Researcher: The target is the U6 snRNA-associated Sm-like protein LSm3: MADVREGHAVGGDIEEPLDLVRLSLDERLYVKMRNDRELTGRLHGFDQHLNMIMSEVEETVTTLELDEETFEEIYRTTQRTIPMIFIRGDGVILISPSPLRQGHK

The starting design is an 85-residue minibinder: SPEEIKRRFKRLLELIVRFLREQGPLFTEEDRKKLRSLVAALVAAVREAKRRGGDYSEFEPGFKEVFMRLYGMPPEEAEEAARNI

Predicted complex (target, then binder):
Amino acid sequence: MADVREGHAVGGDIEEPLDLVRLSLDERLYVKMRNDRELTGRLHGFDQHLNMIMSEVEETVTTLELDEETFEEIYRTTQRTIPMIFIRGDGVILISPSPLRQGHK
Amino acid sequence: SPEEIKRRFKRLLELIVRFLREQGPLFTEEDRKKLRSLVAALVAAVREAKRRGGDYSEFEPGFKEVFMRLYGMPPEEAEEAARNI
């Protein structure tokens, strides 16, 4: 009889409170948010709803501008550093590990 | 290691307290509900760690402040709740 309990979905299947805190390992994570907002920062904790607390966060917001005369599409990004942020889980689209070589030390 | 896990729990609790102090007046009720969900997860993790033999008494002042600021407990009730985690 096969056991089919493996195969966790990214960003969705952490249900035990202890797993939440154990996974807050001072690792940097990439978080894709709604409205073309992206965050990379040090994760300190999260719950089953992806409410999170992160520090040393870099936020990137991308907007698209269209020049009505030339019809040129121009992507503009703004970046800012946030010392500490509380992230509401209902705005999270995707979570993935962040590259280690370009983050904070 | 148990010592590293305890350090991470303490860091998370400290950040939550700081967040409540600095930004608490700006939180909506939905923000508070979500933060209470995160606090509940931390409380459960600390209770499990205490069951395994760890000493977490140093966390009591931080939990007391969370219970007062986020749960609206009077100081004496918050202190008792923090001690009984």
């Amino acid at each position: 009889m096969a056991d089919v309990r493996e195969g966790h979905a990214v960003g969705g299947d952490i249900e035990e409170p202890l797993d939440l805190v154990r996974l807050s390992l001072d690792e940097r994570l990439y978080v894709k948010m709604r409205n073309d907002r992206e965050l990379t920062g040090r994760l300190h904790g999260f719950d089953q709803h992806l409410n999170m607390i992160m520090s040393e966060v870099e936020e990137t917001v991308t907007t698209l501008e269209l020049d009505e005369e030339t019809f040129e599409e121009i992507y503009r990004t703004t970046q800012r550093t946030i010392p500490m942020i509380f992230i509401r889980g209902d705005g999270v689209i995707l979570i993935s590990p962040s590259p280690l070589r370009q983050g904070h030390k | 290691s148990p010592e590293e896990i305890k350090r991470r729990f303490k860091r998370l609790l400290e950040l939550i307290v700081r967040f409540l102090r600095e930004q608490g007046p700006l939180f909506t009720e939905e923000d508070r509900k979500k933060l209470r969900s995160l606090v509940a997860a931390l409380v459960a993790a600390v209770r499990e760690a205490k069951r395994r033999g760890g000493d977490y008494s140093e966390f009591e002042p931080g939990f007391k402040e969370v219970f007062m600021r986020l749960y609206g407990m009077p100081p004496e009730e918050a202190e008792e709740a923090a001690r009984n985690i």

Where do they meet?

Modeller: Two binder helices lie against LSm3's strands, where nonpolar Phe46, Ile53, Met84 and Phe86 mix with His44, Asp47 and Asn51, near Arg88 in a loop. All structures and effects here are predictions, and real binding may differ.

Researcher: Call the best design so far the template. The first trial is Lys34Ala, in helix 2. The lysine touches the target's Asn51 and Arg88 and forms a salt bridge with Asp90.

Modeller: This is expected to be a far stronger binder, and becomes the template. Ala34 nestles against the target's Phe86 and Arg88, and its backbone hydrogen-bonds to Asn51. Removing bulk and a positive charge beside Arg88 probably outweighs losing the salt bridge.

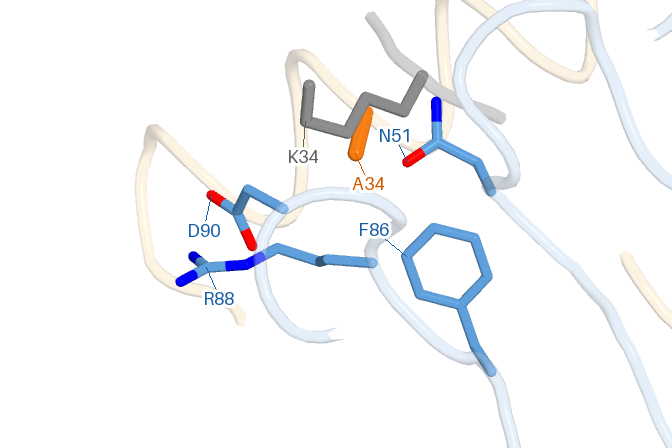
Lys34Ala, with the old side chain gray, the new one orange, and target Asn51, Phe86, Arg88 and Asp90 blue. Each close-up shows one of several predicted models, with close polar atoms joined by dashes; the discussion ignores those that don't recur across predictions.

Researcher: What about Ala41Thr, further along that helix, where alanine touches the target's Asp47?

Modeller: Predicted affinity is about the same, so the template stays. Threonine also meets Asp47, and its hydroxyl apparently adds nothing useful.

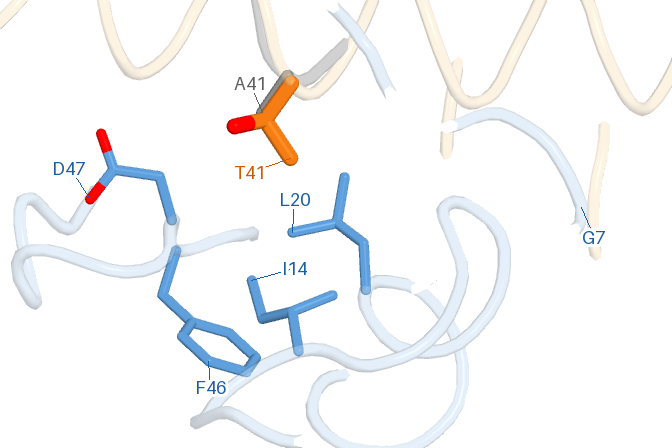
Ala41Thr with target Leu20, Phe46 and Asp47.

Researcher: In helix 1, Leu15 rests on the target's His44, Ile53 and Met84. How does Leu15Lys fare?

Modeller: It is expected to reduce affinity. Lysine keeps His44 and Met84 but loses Ile53, suggesting that a slender, charged chain covers this patch less well than leucine.

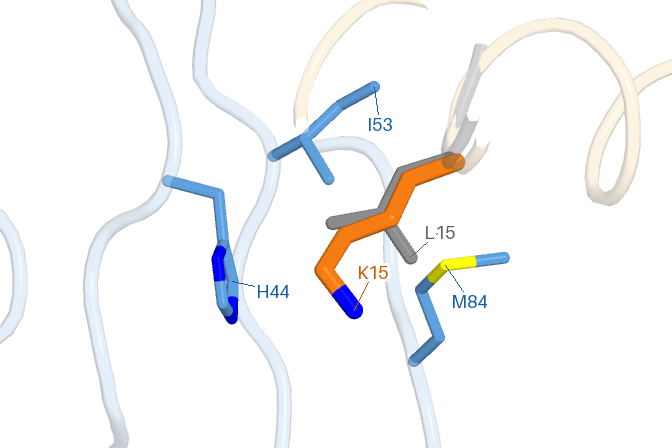
Leu15Lys with target His44, Ile53 and Met84.

Researcher: And Leu38His? This helix 2 leucine contacts the target's Phe46, Ile53 and Phe86, with a backbone hydrogen bond to Asp47.

Modeller: That is expected to be a far weaker binder. No reliable bound arrangement emerges, so its contacts are unknown. Burying polar ring nitrogens among those nonpolar side chains is probably costly.

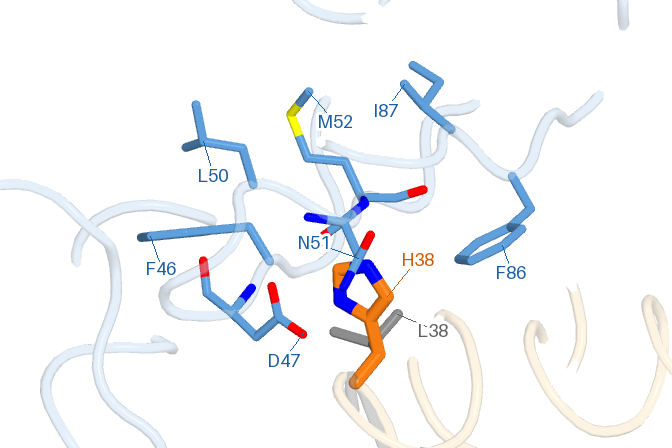
Leu38His overlaid on the template's pose, with target Phe46, Asp47 and Phe86.

Researcher: Next come Arg11Leu and Ile16Leu together, in helix 1. The old residues only graze the target's His44 and Ile53, respectively.

Modeller: The pair is expected to reduce affinity. Each leucine settles against that same partner, but binder Phe9 loses target Leu18, and binder Ala45 loses target Pro17. The binder may shift to accommodate them, though neither swap can be blamed alone.

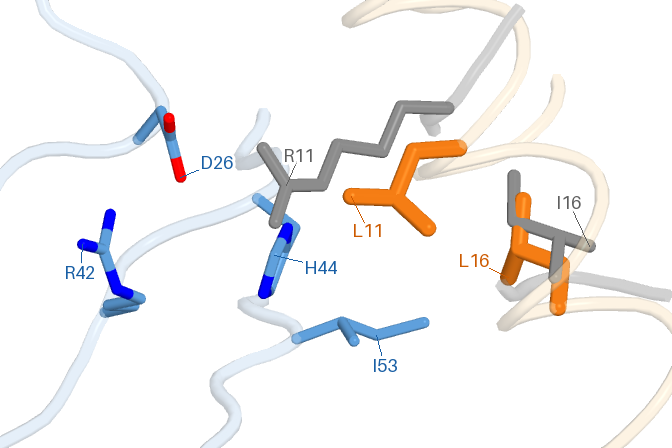
Arg11Leu and Ile16Leu with target His44 and Ile53.

Researcher: What does Leu12Ile do? That helix 1 leucine lies across the target's His44, Gly45 and Ile53.

Modeller: It is expected to give a weaker binder. Isoleucine keeps His44 and reaches the target's Leu20, but leaves Gly45 and Ile53. Both side chains are equally large and nonpolar, so where they branch probably matters.

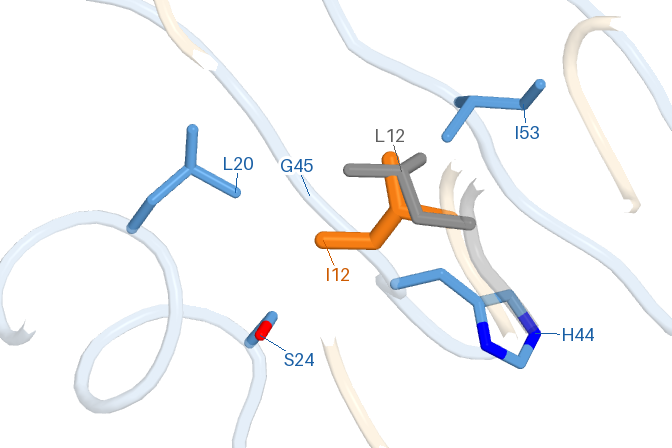
Leu12Ile with target Leu20, His44, Gly45 and Ile53.

Researcher: Back to the leucine on the target's His44, Ile53 and Met84: what of Leu15Gln?

Modeller: Affinity is expected to fall. Glutamine retains only Met84, while binder Arg18 loses its own contact there. Taken with the lysine result, this suggests that position 15 needs nonpolar bulk, and that being uncharged is not enough.

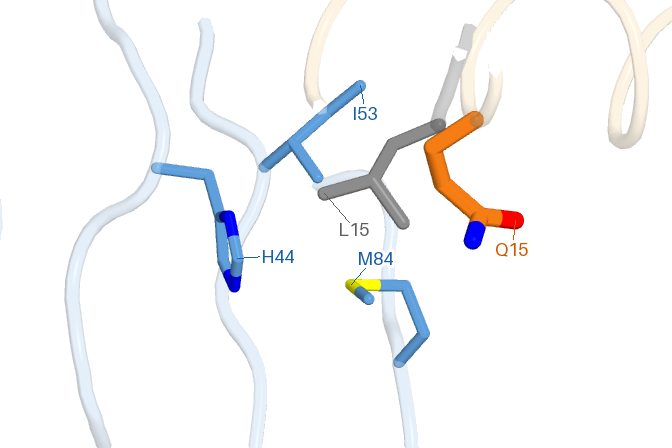
Leu15Gln with target His44, Ile53 and Met84.

Researcher: Ala45, in helix 2, sits against the target's Pro17. What happens with Ala45Tyr?

Modeller: This is expected to be a weaker binder. Tyrosine only brushes Pro17. Binder Thr28 and Glu30 gain contacts with target Arg88, but Phe9, Leu38 and Ala41 lose the target's Leu18, Phe86 and Asp47, respectively. The large ring may tilt the helix.

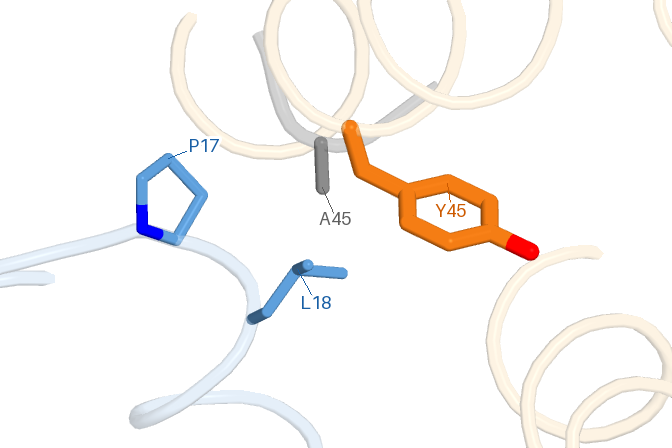
Ala45Tyr with target Pro17 and Leu18.

Researcher: How about Leu12Gln with Ile16Arg? Leu12 covers the target's His44, Gly45 and Ile53, while Ile16 just reaches Ile53.

Modeller: They are expected to reduce affinity sharply, and the binder cannot be placed with confidence. Polar and charged groups beside Ile53 would plausibly shed water without finding partners, though the swaps' separate effects are unknown.

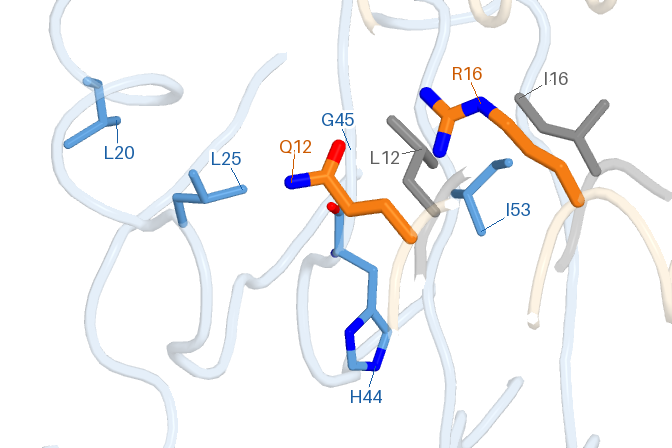
Leu12Gln and Ile16Arg with target His44, Gly45 and Ile53.

Researcher: And Ile5Val, early in helix 1, where isoleucine touches the target's Val21?

Modeller: Expected affinity hardly changes, and the template stands. The shorter valine has no lasting target contact, which suggests that this touch on Val21 contributes little.

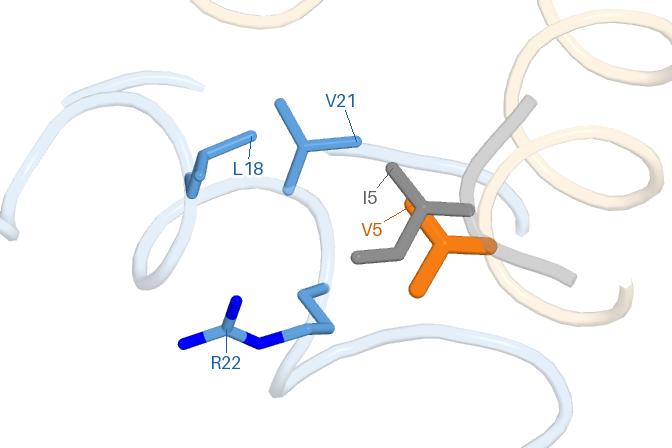
Ile5Val with target Leu18, Val21 and Arg22.

Researcher: The template's Ala34 lies against the target's Phe86 and Arg88, its backbone bonded to Asn51. What about Ala34Thr?

Modeller: That is expected to be a much weaker binder, with no dependable placement on the target. Threonine branches right beside the backbone and may keep the helix from approaching closely.

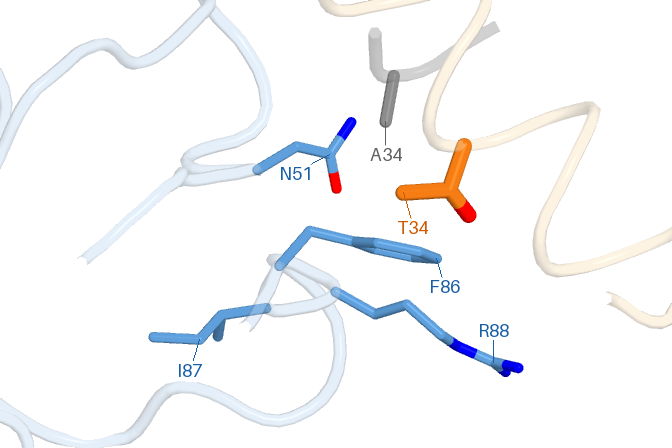
Ala34Thr with target Asn51, Phe86 and Arg88.

Researcher: Ala34Leu and Leu38Trp together change that alanine and the leucine contacting the target's Phe46, Asp47, Ile53 and Phe86. What follows?

Modeller: The combination is expected to reduce affinity greatly, and yields no trustworthy complex. Enlarging neighbours on one helix face probably overcrowds the area around Phe86, but this trial cannot separate their effects.

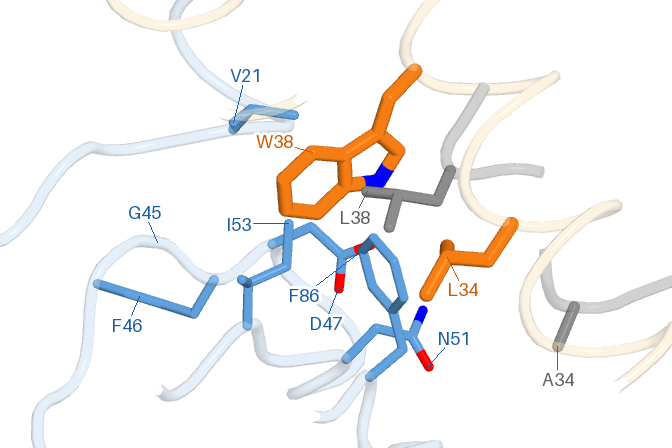
Ala34Leu and Leu38Trp with target Phe46, Asn51, Ile53 and Phe86.

Researcher: And Ala34Val alone, at the spot touching the target's Asn51, Phe86 and Arg88?

Modeller: It is expected to be a far weaker binder, again with uncertain placement. Valine resembles threonine in shape but lacks the hydroxyl, so bulk is a likelier problem than polarity.

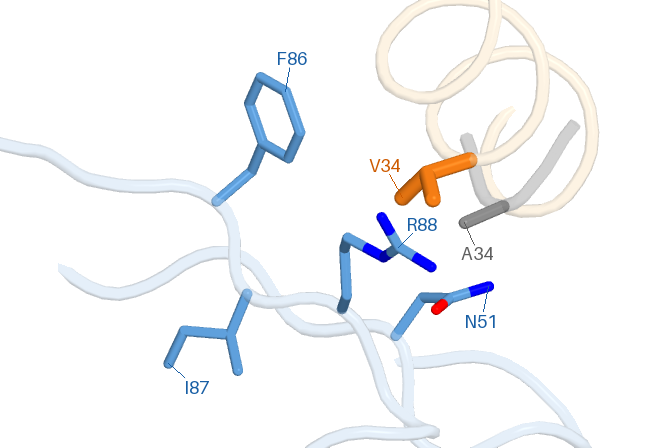
Ala34Val with target Asn51, Phe86 and Arg88.

Researcher: What about Arg8Phe with Ala44Phe? Arg8, in helix 1, hydrogen-bonds to the backbone of target Val21, and Ala44, in helix 2, skims target Pro17.

Modeller: Together they are expected to reduce affinity steeply. Phe8 meets the target's Val21, Ser24, Leu25 and His44, and Phe44 meets Pro17. However, binder Leu12 loses His44 and binder Leu38 loses Phe86. Added bulk at the edge may unseat the centre.

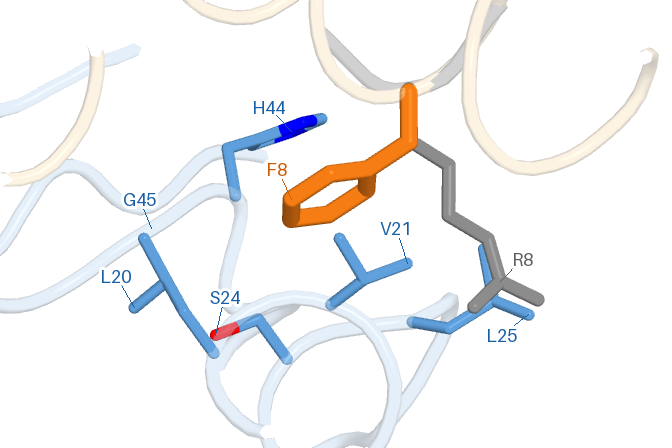
Arg8Phe with target Val21, Ser24, Leu25 and His44.

Researcher: Phe19, in helix 1, spans the target's Ile53, Met84, Ile85 and Phe86. How does Phe19Leu fare?

Modeller: It is expected to enhance affinity, and joins Ala34 in the template. Leucine keeps all those partners except Ile85, and binder Gln23 gains a hydrogen bond to Met84's backbone. A smaller nonpolar side chain may let the helix settle against the strand.

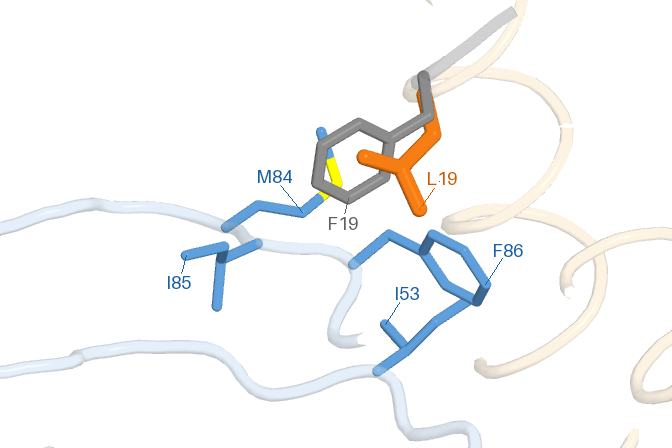
Phe19Leu with target Ile53, Met84, Ile85 and Phe86.

Researcher: And Arg52Pro, late in helix 2, where arginine leans on the target's Leu18?

Modeller: Predicted affinity stays roughly level, so the template keeps arginine. Proline makes no persistent target contact. It often disrupts helices, but may be tolerated this far from the central interface.

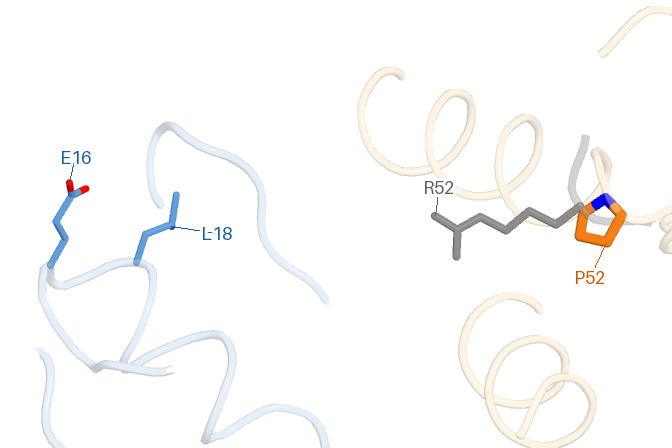
Arg52Pro with target Glu16 and Leu18.

Researcher: Asp31Asn and Glu48Asp come together in helix 2. Asp31 forms a salt bridge with target Arg88, and Glu48 touches target Pro17 and Leu18.

Modeller: This is expected to bind about equally well, leaving the template unchanged. Asn31 rests against Arg88 and hydrogen-bonds to it, perhaps compensating for the salt bridge, and binder Glu30 reaches Arg88 too. Asp48 has no stable partner on the target.

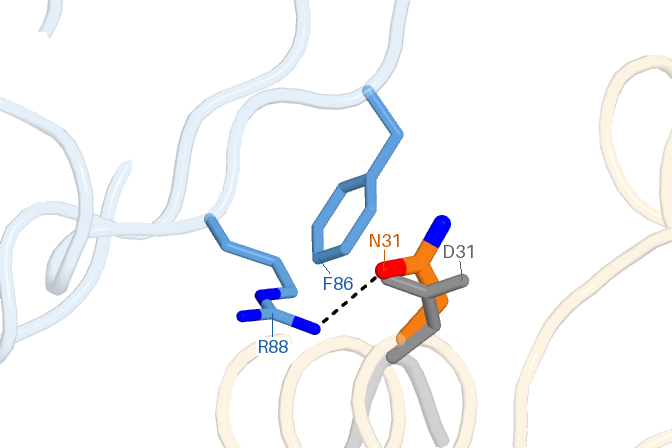
Asp31Asn with target Phe86 and Arg88.

Researcher: What of Ile5Glu with Phe9Arg, in helix 1? Both old residues touch the target's Val21, and Phe9 also meets Leu18.

Modeller: This is expected to be a stronger binder, and both swaps enter the template. Neither new residue holds a steady target contact, so the contacts don't explain the gain. Opposite charges a turn apart might stabilize the helix, but that is conjecture.

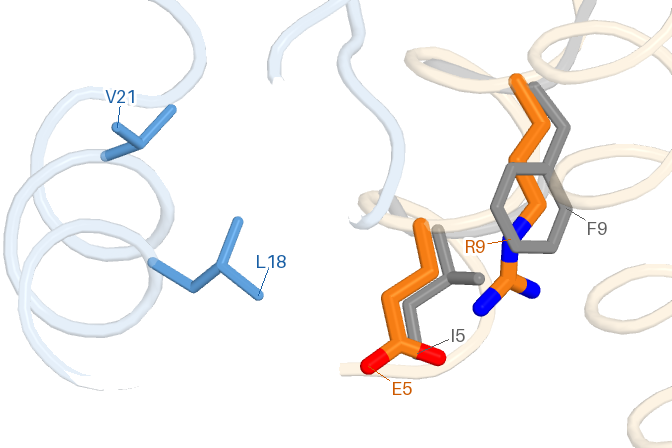
Ile5Glu and Phe9Arg with target Leu18 and Val21.

Researcher: And Ser37Gln with Leu38Tyr? Ser37 and Leu38's backbone hydrogen-bond to target Asp47, while the leucine side chain meets Phe46, Ile53 and Phe86.

Modeller: The pair is expected to reduce affinity. Gln37 bonds to the target's His49 instead. Tyr38 keeps the nonpolar partners and spreads onto target Gly45, Asp47 and Asn51, but loses the backbone bond, and binder Leu12 loses Ile53. Broader contact apparently fails to repay those losses, though either swap could be responsible.

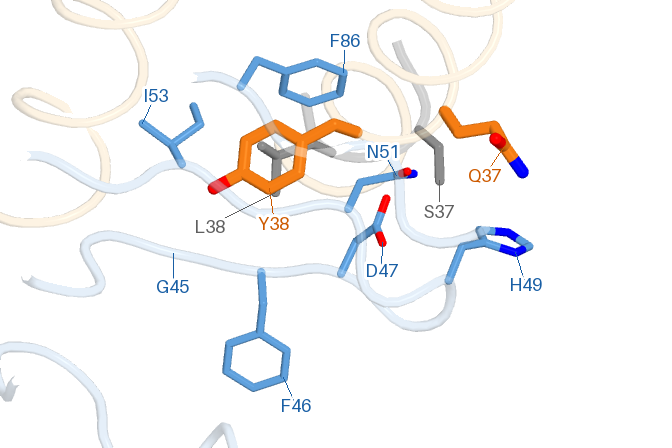
Ser37Gln and Leu38Tyr with target Phe46, Asp47, His49, Ile53 and Phe86.

Researcher: Which design ranks highest overall?

Modeller: The one carrying Ile5Glu, Phe9Arg, Phe19Leu and Lys34Ala. Its interface is confidently predicted, and it is expected to be a far stronger binder than the start: SPEEEKRRRKRLLELIVRLLREQGPLFTEEDRKALRSLVAALVAAVREAKRRGGDYSEFEPGFKEVFMRLYGMPPEEAEEAARNI

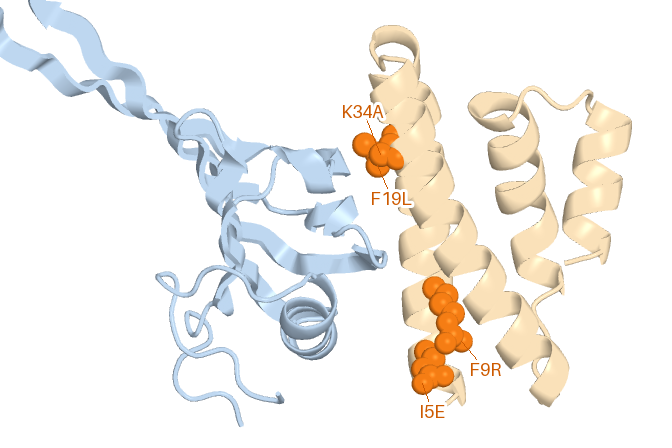
The final complex, with LSm3 pale blue, the binder pale orange and side chains that differ from the start as orange spheres.

Researcher: So what does LSm3 want from a binder?

Modeller: The predictions favor leucines at binder positions 12, 15, 19 and 38, covering the target's strands around His44, Phe46, Ile53, Met84 and Phe86, alongside binder Ile16 and Leu35. At 34 they favor alanine, small enough to sit by the target's Phe86 and Arg88 while its backbone bonds to Asn51. Around this core, binder Gln23, Ser37 and Asp31 make polar contacts with the target's Met84 backbone, Asp47 and Arg88, respectively, though asparagine seems acceptable at 31. Positions 5 and 9 need not touch the target, and do well as a glutamate and arginine pair.

The predictions disfavor polar side chains in the nonpolar core, branching near the backbone at 12 or 34, and probably large rings at 38 or the interface's edge. Extra contacts appear to be a poor trade when they displace the central leucines.